A methionine at the very tip of the target chain lies among side chains from both halves of an antibody Fv. The target is a bacterial cytotoxin, or possibly one domain of it. Every structure and binding effect here is predicted by computer, and none is measured at the bench.

Target: MLEFAFTRSFQKSLKRLHSHEKVAIQREVDSFMLAMDVRQVPTGFGLKKLGSDLWEFRADLPIRVLFQWDKRTITFLFVGNHNEVQRFLKHYQ

Starting Fv: VH: QVQLVQSGAEVKKPGASVKVSCKASGYTFTSGAINWVRQAPGQGLEWMGWIRPYTGDTDYAQKVQGRVTMTADTSTSTAYMDLRSLRSDDTAVYYCARVQLRYGRVRVDVWGQGTTVTVSS VL: DIVMTQTPLSLSVTPGQPASISCKSSQSLEEGDVIAQLYWYLQKPGQPPQLLIYEVSNRFSGVPDRFSGSGSGTDFTLKISRVEAEDVGIYYCMQKFDLRLTFGQGTKVEIK

Structure prediction before any mutation:
Amino acid sequence: MLEFAFTRSFQKSLKRLHSHEKVAIQREVDSFMLAMDVRQVPTGFGLKKLGSDLWEFRADLPIRVLFQWDKRTITFLFVGNHNEVQRFLKHYQ
Amino acid sequence: QVQLVQSGAEVKKPGASVKVSCKASGYTFTSGAINWVRQAPGQGLEWMGWIRPYTGDTDYAQKVQGRVTMTADTSTSTAYMDLRSLRSDDTAVYYCARVQLRYGRVRVDVWGQGTTVTVSS
Amino acid sequence: DIVMTQTPLSLSVTPGQPASISCKSSQSLEEGDVIAQLYWYLQKPGQPPQLLIYEVSNRFSGVPDRFSGSGSGTDFTLKISRVEAEDVGIYYCMQKFDLRLTFGQGTKVEIK
């Protein structure tokens, strides 16, 4: 069973989204957690590995969800558009 | 509406077993875990373990490890907790509680009404 | 094992006055920027526990804004700005770590 963790950066970036984007992203994160929790790699999420334990997926919007996946733990780090994610990654080591 | 409805009160003798049921409705039973928590008279809450209905995976608290079995029947949306070799200090109200995977968060948010189990000689 | 310690264990409050409950963990519930899995429950007489606060400071749906949570590291607090008769019961903090749950001992809140 996977453990899901959330960062303050994720919470803050989620709160900045417009209302309709926030609802859509929350729904996509819920669907992603359910799929990962049953060990089925989600299709249609645009899942992309960015580093050794760093990943992103795309919802139906041009918004990306950045997470760290280390063994049995998925930690949600940030949500934003391409430029915002790239900016976040510059400070993330 | 989301509900967890538990089986009725039980009176048992030391050495017996008890099996408590927890029927879920109003949500997708396989979408999260069911936790079992007990409360002895006048005492606080004590976690016993969880089950994932989809996979059948379990984890148990050390105090009850070896005496407890948690199962789930996805066709009836019902979780079960079977506690064996009962002792008088197993007298408690037994609760089931749902893990919610919603709104980008994981929360333990809905509890069953509780099942009183009395173990006396 | 993480131990959760609540203080006080009992609290008698005049209606309309504030109440504050402390919860301390034996280990930090935070690592870096990760939000602590720290929860507050109210158990009214004869009822199962009900969720008040999740992830330190977030009020659950339908919970009045007189309830607030705060804290970090090992020290967490639940505040009730104005205690009402319906707030009577036992308050528990709870933490989730490695999918295991641990509760504080409970704080009984009564009306004077």

Binder residues carry HC or LC for heavy or light chain, and residues without a prefix are the target's. Numbering is sequential along each chain. At the outset, HC Ala33, HC Trp50, HC Arg52 and LC Leu99 surround Met1, while CDR-L1 runs alongside Phe6 through Ser9. Each step alters the best design so far, the incumbent, and its swaps carry forward only if they improve on it.

LC Ile35 in CDR-L1 pairs backbones with Phe6 and rests against Phe6, Thr7, Arg8 and Gln11; LC Leu99 in CDR-L3 touches Met1 and Glu3. What does LC Ile35→Val + LC Leu99→Gly do to the strength of the complex?

Result: Weakens it, by prediction. Valine keeps the backbone bond but packs only against Arg8, and glycine gives up Met1. Lost nonpolar contact probably outweighs small gains elsewhere, though either swap could be responsible.

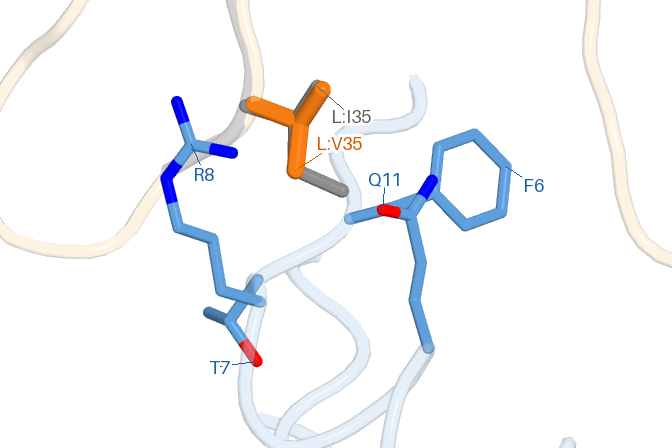
LC Ile35→Val, old side chain gray and new orange, with target Phe6, Thr7, Arg8 and Gln11 in blue. These views use one predicted model apiece and draw its polar contacts as dashes; the text goes by what most predictions agree on, which may be fewer bonds.

Near LC Ile35, LC Glu30 forms a salt bridge with Arg8, while LC Asp33 hydrogen-bonds to Ser9 and the Arg8 backbone. Does the LC Glu30→Asp + LC Asp33→Glu + LC Ile35→Gln variant bind more tightly than the incumbent?

Result: No, it is predicted to bind far less tightly. No reliable placement emerges. Charge is conserved, which suggests that this loop depends on side-chain length, nonpolar packing or both.

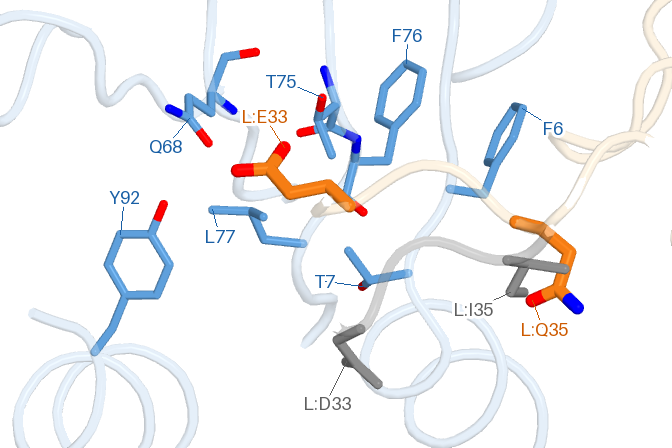
LC Asp33→Glu + LC Ile35→Gln, laid onto the earlier pose near target Phe6, Thr7 and Leu77.

HC Asp57 in CDR-H2 grazes Met1, the backbone of HC Gly104 in CDR-H3 bonds to Asp30, and LC Asp33 holds Arg8 and Ser9. Does HC Asp57→Gly + HC Gly104→Ala + LC Asp33→Pro help, hurt or make no difference?

Result: Hurts badly in the prediction. The complex is too uncertain to read. Proline has neither a backbone NH nor a carboxylate, making it a plausible culprit, but the other swaps also change backbone freedom.

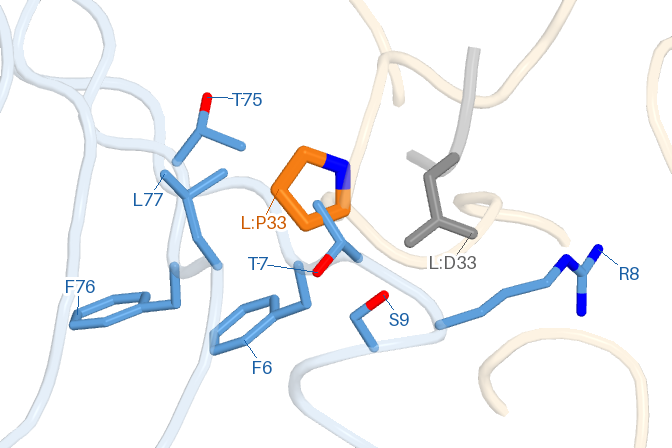
LC Asp33→Pro, laid onto the earlier pose near target Thr7, Arg8 and Ser9.

Return to LC Ile35, lying against Phe6, Thr7, Arg8 and Gln11. What does LC Ile35→Trp alone do to the complex?

Result: Greatly weakens it, as modelled. The Fv finds no convincing position on the target. The indole ring is probably too bulky for a spot where the two backbones must approach closely.

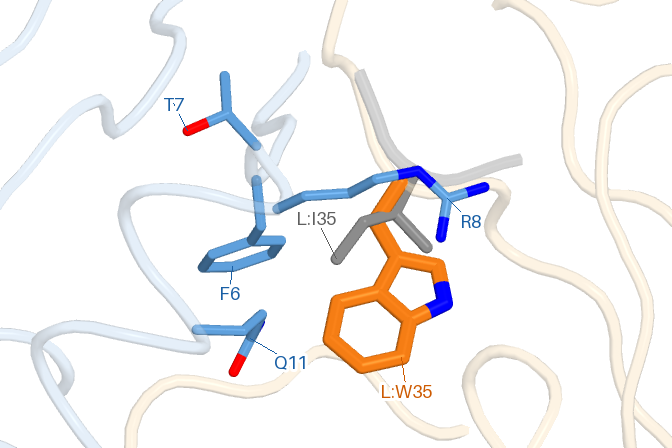
LC Ile35→Trp with target Phe6, Thr7, Arg8 and Gln11.

LC Asp98 in CDR-L3 bonds to Glu3 through its backbone, bringing two negative charges together. Does the LC Asp98→Arg variant bind more tightly than the incumbent?

Result: Yes, predicted binding is tighter, and it becomes the incumbent. Arginine retains the backbone bond, forms a salt bridge with Glu3 and hydrogen-bonds to Thr73. Replacing repulsion with attraction is the likely benefit.

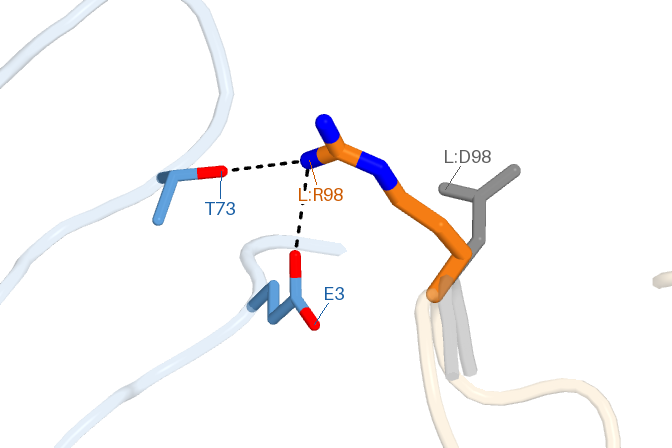
LC Asp98→Arg with target Glu3 and Thr73.

At the margins, HC Thr55 in CDR-H2 brushes Asp37, Val38 and Arg39, and LC Gly32 in CDR-L1 just reaches Arg8. How would you rate HC Thr55→Ile + LC Gly32→Ser: helps, hurts or neutral?

Result: Hurts predicted binding. Isoleucine finds no lasting partner, serine adds nothing, and a nearby salt bridge from HC Asp57 to Arg39 disappears, as does HC Arg102's contact with Asp30. The cost may therefore be indirect.

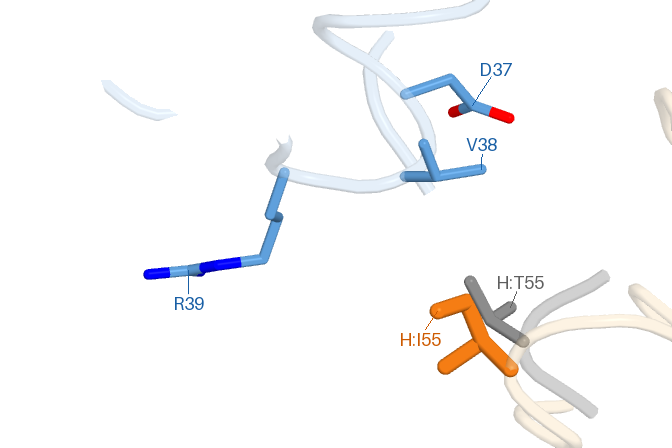
HC Thr55→Ile with target Asp37, Val38 and Arg39.

HC Ser31 in CDR-H1 skims Leu34, and LC Leu99 leans on Met1. What does HC Ser31→Asp + LC Leu99→Asn do to the strength of the complex?

Result: Strengthens it, as computed, and both swaps stay. Aspartate settles against Leu34, while asparagine keeps touching Met1 and hydrogen-bonds to the backbone of Met1 and Leu2. An amide plausibly suits this exposed chain end, though the credit cannot be divided.

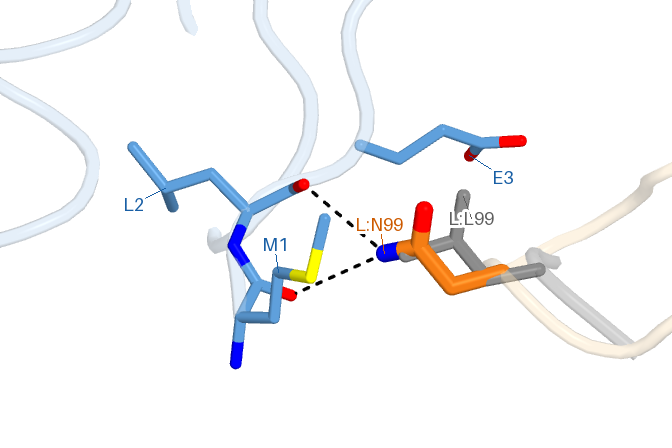
LC Leu99→Asn with target Met1, Leu2 and Glu3.

HC Arg105 in CDR-H3 has only glancing contact with Phe6, Gln11, Asp30 and Met33. Does the HC Arg105→Thr variant bind more tightly than the incumbent?

Result: No, less tightly in the prediction. Threonine hardly engages the target, and HC Val106 loses Phe4, although HC Tyr103 gains Gln26. In this loop, arginine may help position its neighbours.

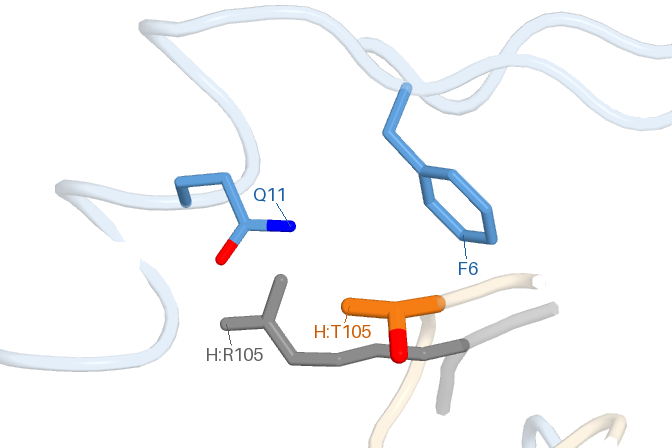
HC Arg105→Thr with target Phe6 and Gln11.

In the incumbent, HC Asp57 pairs with Arg39, and LC Arg98 now holds Glu3 only by its backbone bond. Is HC Asp57→Ser + LC Arg98→Gly helpful, harmful or neutral?

Result: Harmful to modelled binding. Glycine preserves the bond to Glu3, but serine loses the Arg39 salt bridge. That loss, a floppier CDR-L3 or less positive charge near Glu3 could each contribute.

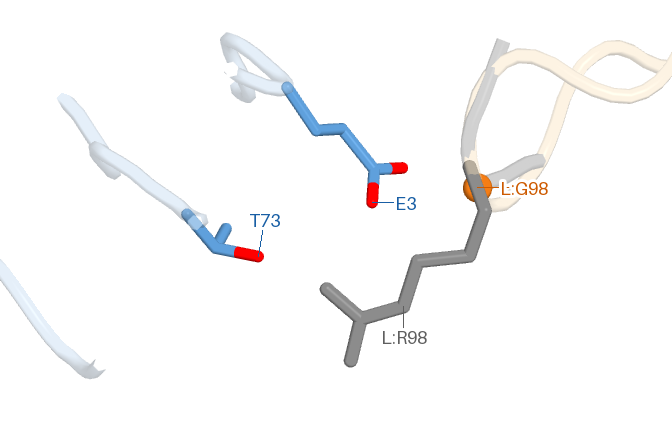
LC Arg98→Gly with target Glu3 and Thr73.

Stay with LC Arg98 and its backbone bond to Glu3. What does LC Arg98→Lys do to the strength of the complex?

Result: Nothing notable is predicted, so arginine remains. Lysine makes the same backbone bond, suggesting that either long, positive side chain serves here.

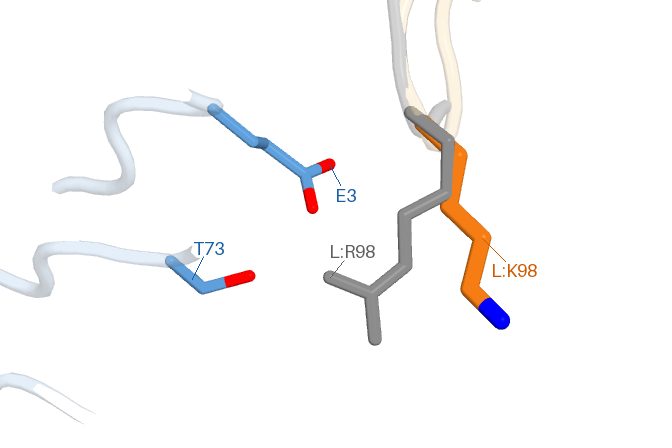
LC Arg98→Lys with target Glu3 and Thr73.

HC Leu101 in CDR-H3 sits against Met33 and Leu34 on a target helix. Does the HC Leu101→Tyr variant hold the target more tightly than the incumbent does?

Result: Yes, more tightly by prediction, and it takes over. Tyrosine keeps both contacts, reaches Phe4 and hydrogen-bonds to Asp37; HC Arg105 also engages Phe6 and Gln11. The larger ring appears to fill a hydrophobic patch whose polar rim accepts a hydroxyl.

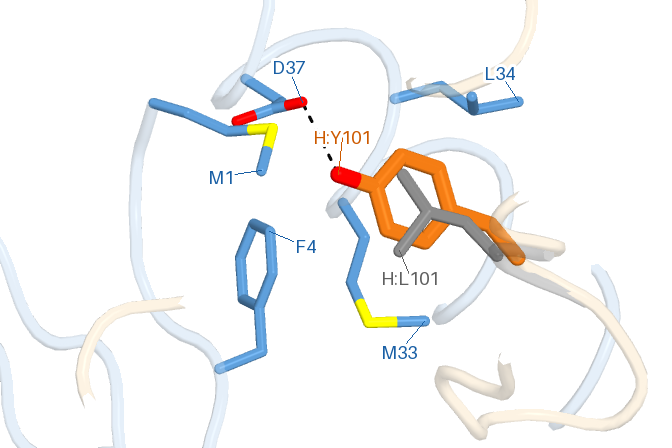
HC Leu101→Tyr with target Phe4, Met33, Leu34 and Asp37.

HC Arg105 now lies on Phe6 and hydrogen-bonds to Gln11. In this setting, how would you rate HC Arg105→Thr: helps, hurts or neutral?

Result: Hurts, with a large predicted loss. Threonine sustains neither interaction, and the backbone of HC Tyr103 lets go of Gln26. The penalty probably exceeds the earlier one because arginine is doing more here.

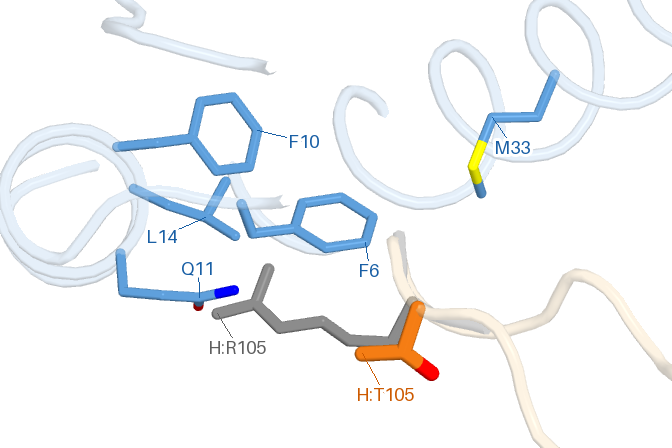
HC Arg105→Thr with target Phe6, Gln11 and Met33.

HC Arg102 in CDR-H3 scarcely meets Asp30, HC Arg105 still holds Phe6 and Gln11, and LC Ile35 keeps its original contacts. What does HC Arg102→Pro + HC Arg105→Thr + LC Ile35→Val do to the complex?

Result: Strengthens it in the prediction, and all three swaps enter the incumbent. Proline and threonine touch the target only lightly, while valine keeps the Phe6 backbone bond and packs against Thr7 and Arg8. HC Tyr101 trades Leu34 for Phe6 and HC Tyr54 picks up Leu34, but the Arg39 salt bridge goes and HC Asp31 leaves Leu34 and sits near Asp30.

These mixed contacts do not explain the gain. Proline may shape CDR-H3 so that HC Arg105 becomes dispensable, though nothing isolates it. A swap that loses alone can still belong to a winning combination.

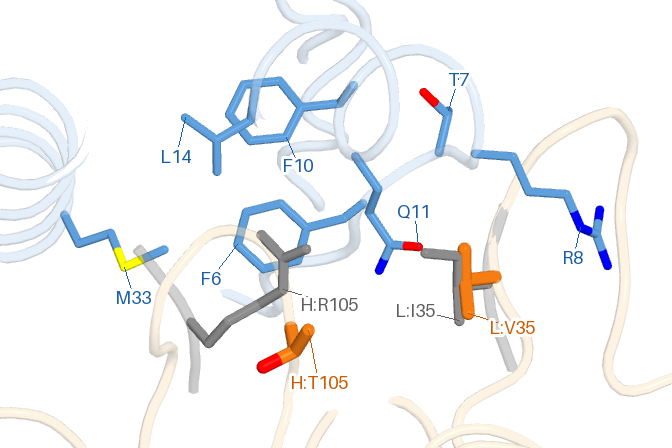
LC Ile35→Val + HC Arg105→Thr with target Phe6, Thr7, Arg8 and Gln11.

HC Tyr54 in CDR-H2 covers Leu34 and Val38, LC Asp33 bonds to Arg8 and Ser9, and LC Val35 rests on Thr7 and Arg8. Does the HC Tyr54→Trp + LC Asp33→Ile + LC Val35→Thr variant bind more tightly than the incumbent?

Result: No, far less tightly, as computed. Tryptophan covers the same residues, and threonine exchanges packing for a bond to Gln11. Isoleucine loses the Arg8 and Ser9 hydrogen bonds, the LC Glu30 salt bridge breaks, and packing around Met1 thins. Disruption of CDR-L1's polar network seems the likeliest cause.

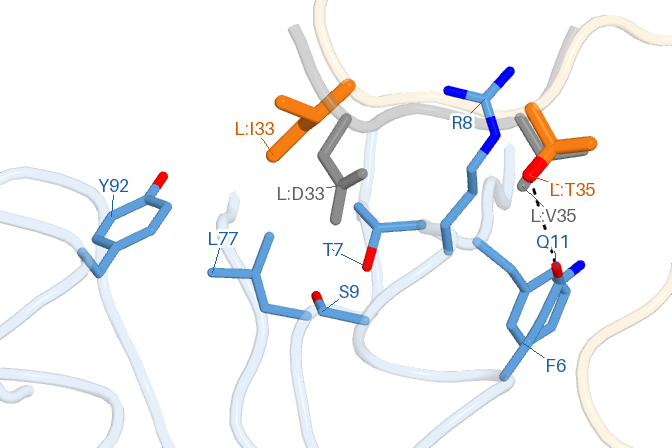
LC Asp33→Ile + LC Val35→Thr with target Thr7, Arg8, Ser9 and Gln11.

HC Thr105 only brushes Phe6 and Gln11. Does HC Thr105→Tyr help, hurt or make no difference?

Result: Hurts predicted binding. The ring does pack against Gln11, and HC Tyr103 reaches Leu14, but HC Ala33 and HC Arg52 lose their packing with Met1. Added bulk may tilt the Fv, buying local contact at a distant cost.

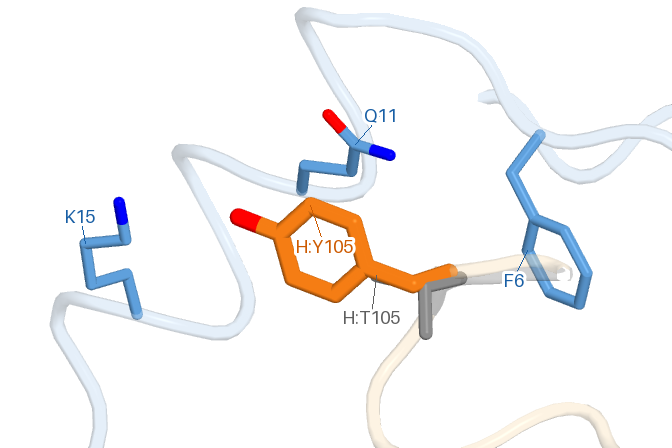
HC Thr105→Tyr with target Phe6, Gln11 and Lys15.

HC Tyr103 in CDR-H3 lies along Lys22 and Gln26, LC Val35 against Thr7 and Arg8, and LC Arg98 against Glu3. What does HC Tyr103→His + LC Val35→Ile + LC Arg98→Asp do to the strength of the complex?

Result: Weakens it sharply, as modelled. Isoleucine recovers its broader contacts, but histidine keeps only the backbone bond to Gln26, and aspartate again puts negative charge beside Glu3. That repulsion fits the earlier step at this position, and lost tyrosine packing may add to it.

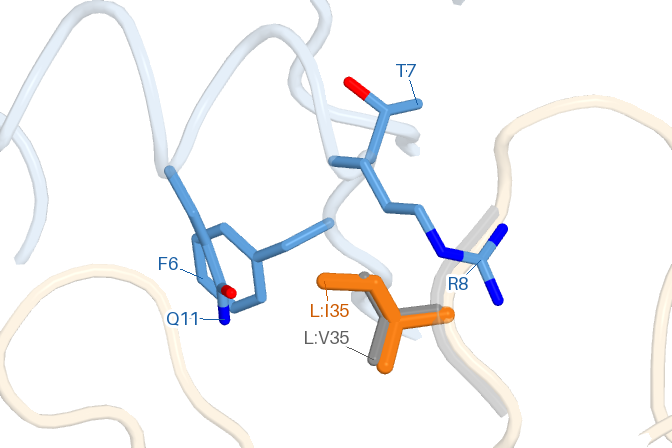
LC Val35→Ile with target Phe6, Thr7, Arg8 and Gln11.

Within CDR-H3, HC Tyr101 nestles among Met1, Phe4, Phe6 and Met33, HC Tyr103 covers Lys22 and Gln26, and HC Val106 meets Phe6. Does the HC Tyr101→Arg + HC Tyr103→Gly + HC Val106→Leu variant bind more tightly than the incumbent?

Result: No, predicted binding is far weaker. Arginine gains a salt bridge with Asp37 but abandons Met1 and Phe6, glycine offers only a backbone bond to Asp30, and leucine makes no consistent contact. The charge pair apparently cannot repay so much lost packing.

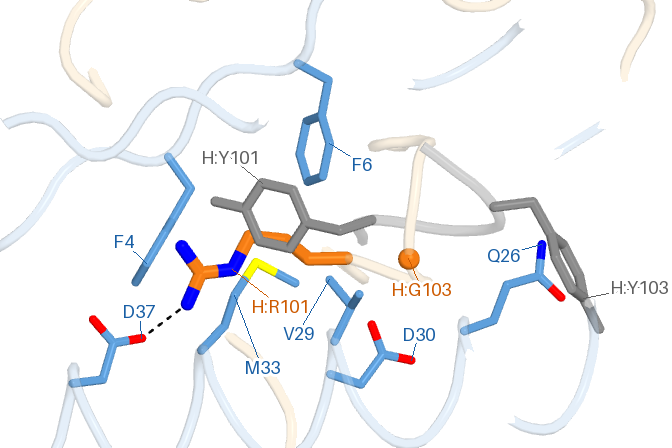
HC Tyr101→Arg + HC Tyr103→Gly with target Phe4, Phe6, Gln26, Asp30, Met33 and Asp37.

The best design overall carries HC Ser31→Asp + HC Leu101→Tyr + HC Arg102→Pro + HC Arg105→Thr + LC Ile35→Val + LC Asp98→Arg + LC Leu99→Asn. It is predicted to bind far better than the starting Fv, with a confidently modelled interface.

Final Fv: VH: QVQLVQSGAEVKKPGASVKVSCKASGYTFTDGAINWVRQAPGQGLEWMGWIRPYTGDTDYAQKVQGRVTMTADTSTSTAYMDLRSLRSDDTAVYYCARVQYPYGTVRVDVWGQGTTVTVSS VL: DIVMTQTPLSLSVTPGQPASISCKSSQSLEEGDVVAQLYWYLQKPGQPPQLLIYEVSNRFSGVPDRFSGSGSGTDFTLKISRVEAEDVGIYYCMQKFRNRLTFGQGTKVEIK

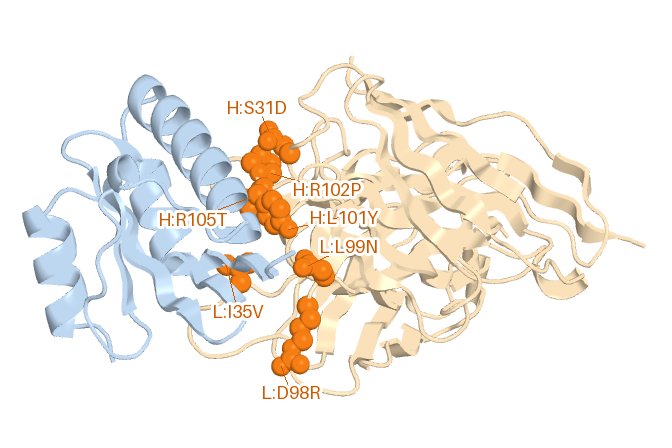
The whole final complex, target pale blue and binder pale orange, with side chains that differ from the start as orange spheres.

So what does this target want? Along its opening strand and the helix that follows, the predictions favor a close-fitting CDR-L1: LC Glu30 for Arg8, LC Asp33 for Arg8 and Ser9, and valine or isoleucine at LC 35, whose backbone pairs with Phe6. They favor arginine or lysine at LC 98 beside Glu3, and an enclosed Met1, with HC Ala33, HC Trp50 and HC Arg52 around it and LC Asn99 bonding to the adjacent backbone.

Over the hydrophobic patch of Phe4, Phe6 and Met33, they favor tyrosine at HC 101, supported by HC Val106. HC Tyr54 and HC Tyr103 lay further rings on the helical surface, and HC Arg52 pairs with Asp37. The preference at HC 105 depends on context: threonine improves on arginine only in the company of HC Pro102 and LC Val35.

The predictions argue against an acid at LC 98, tryptophan at LC 35 and tyrosine at HC 105. Every combination that replaces LC Asp33 or strips tyrosine from CDR-H3 also fares much worse, even when new contacts appear.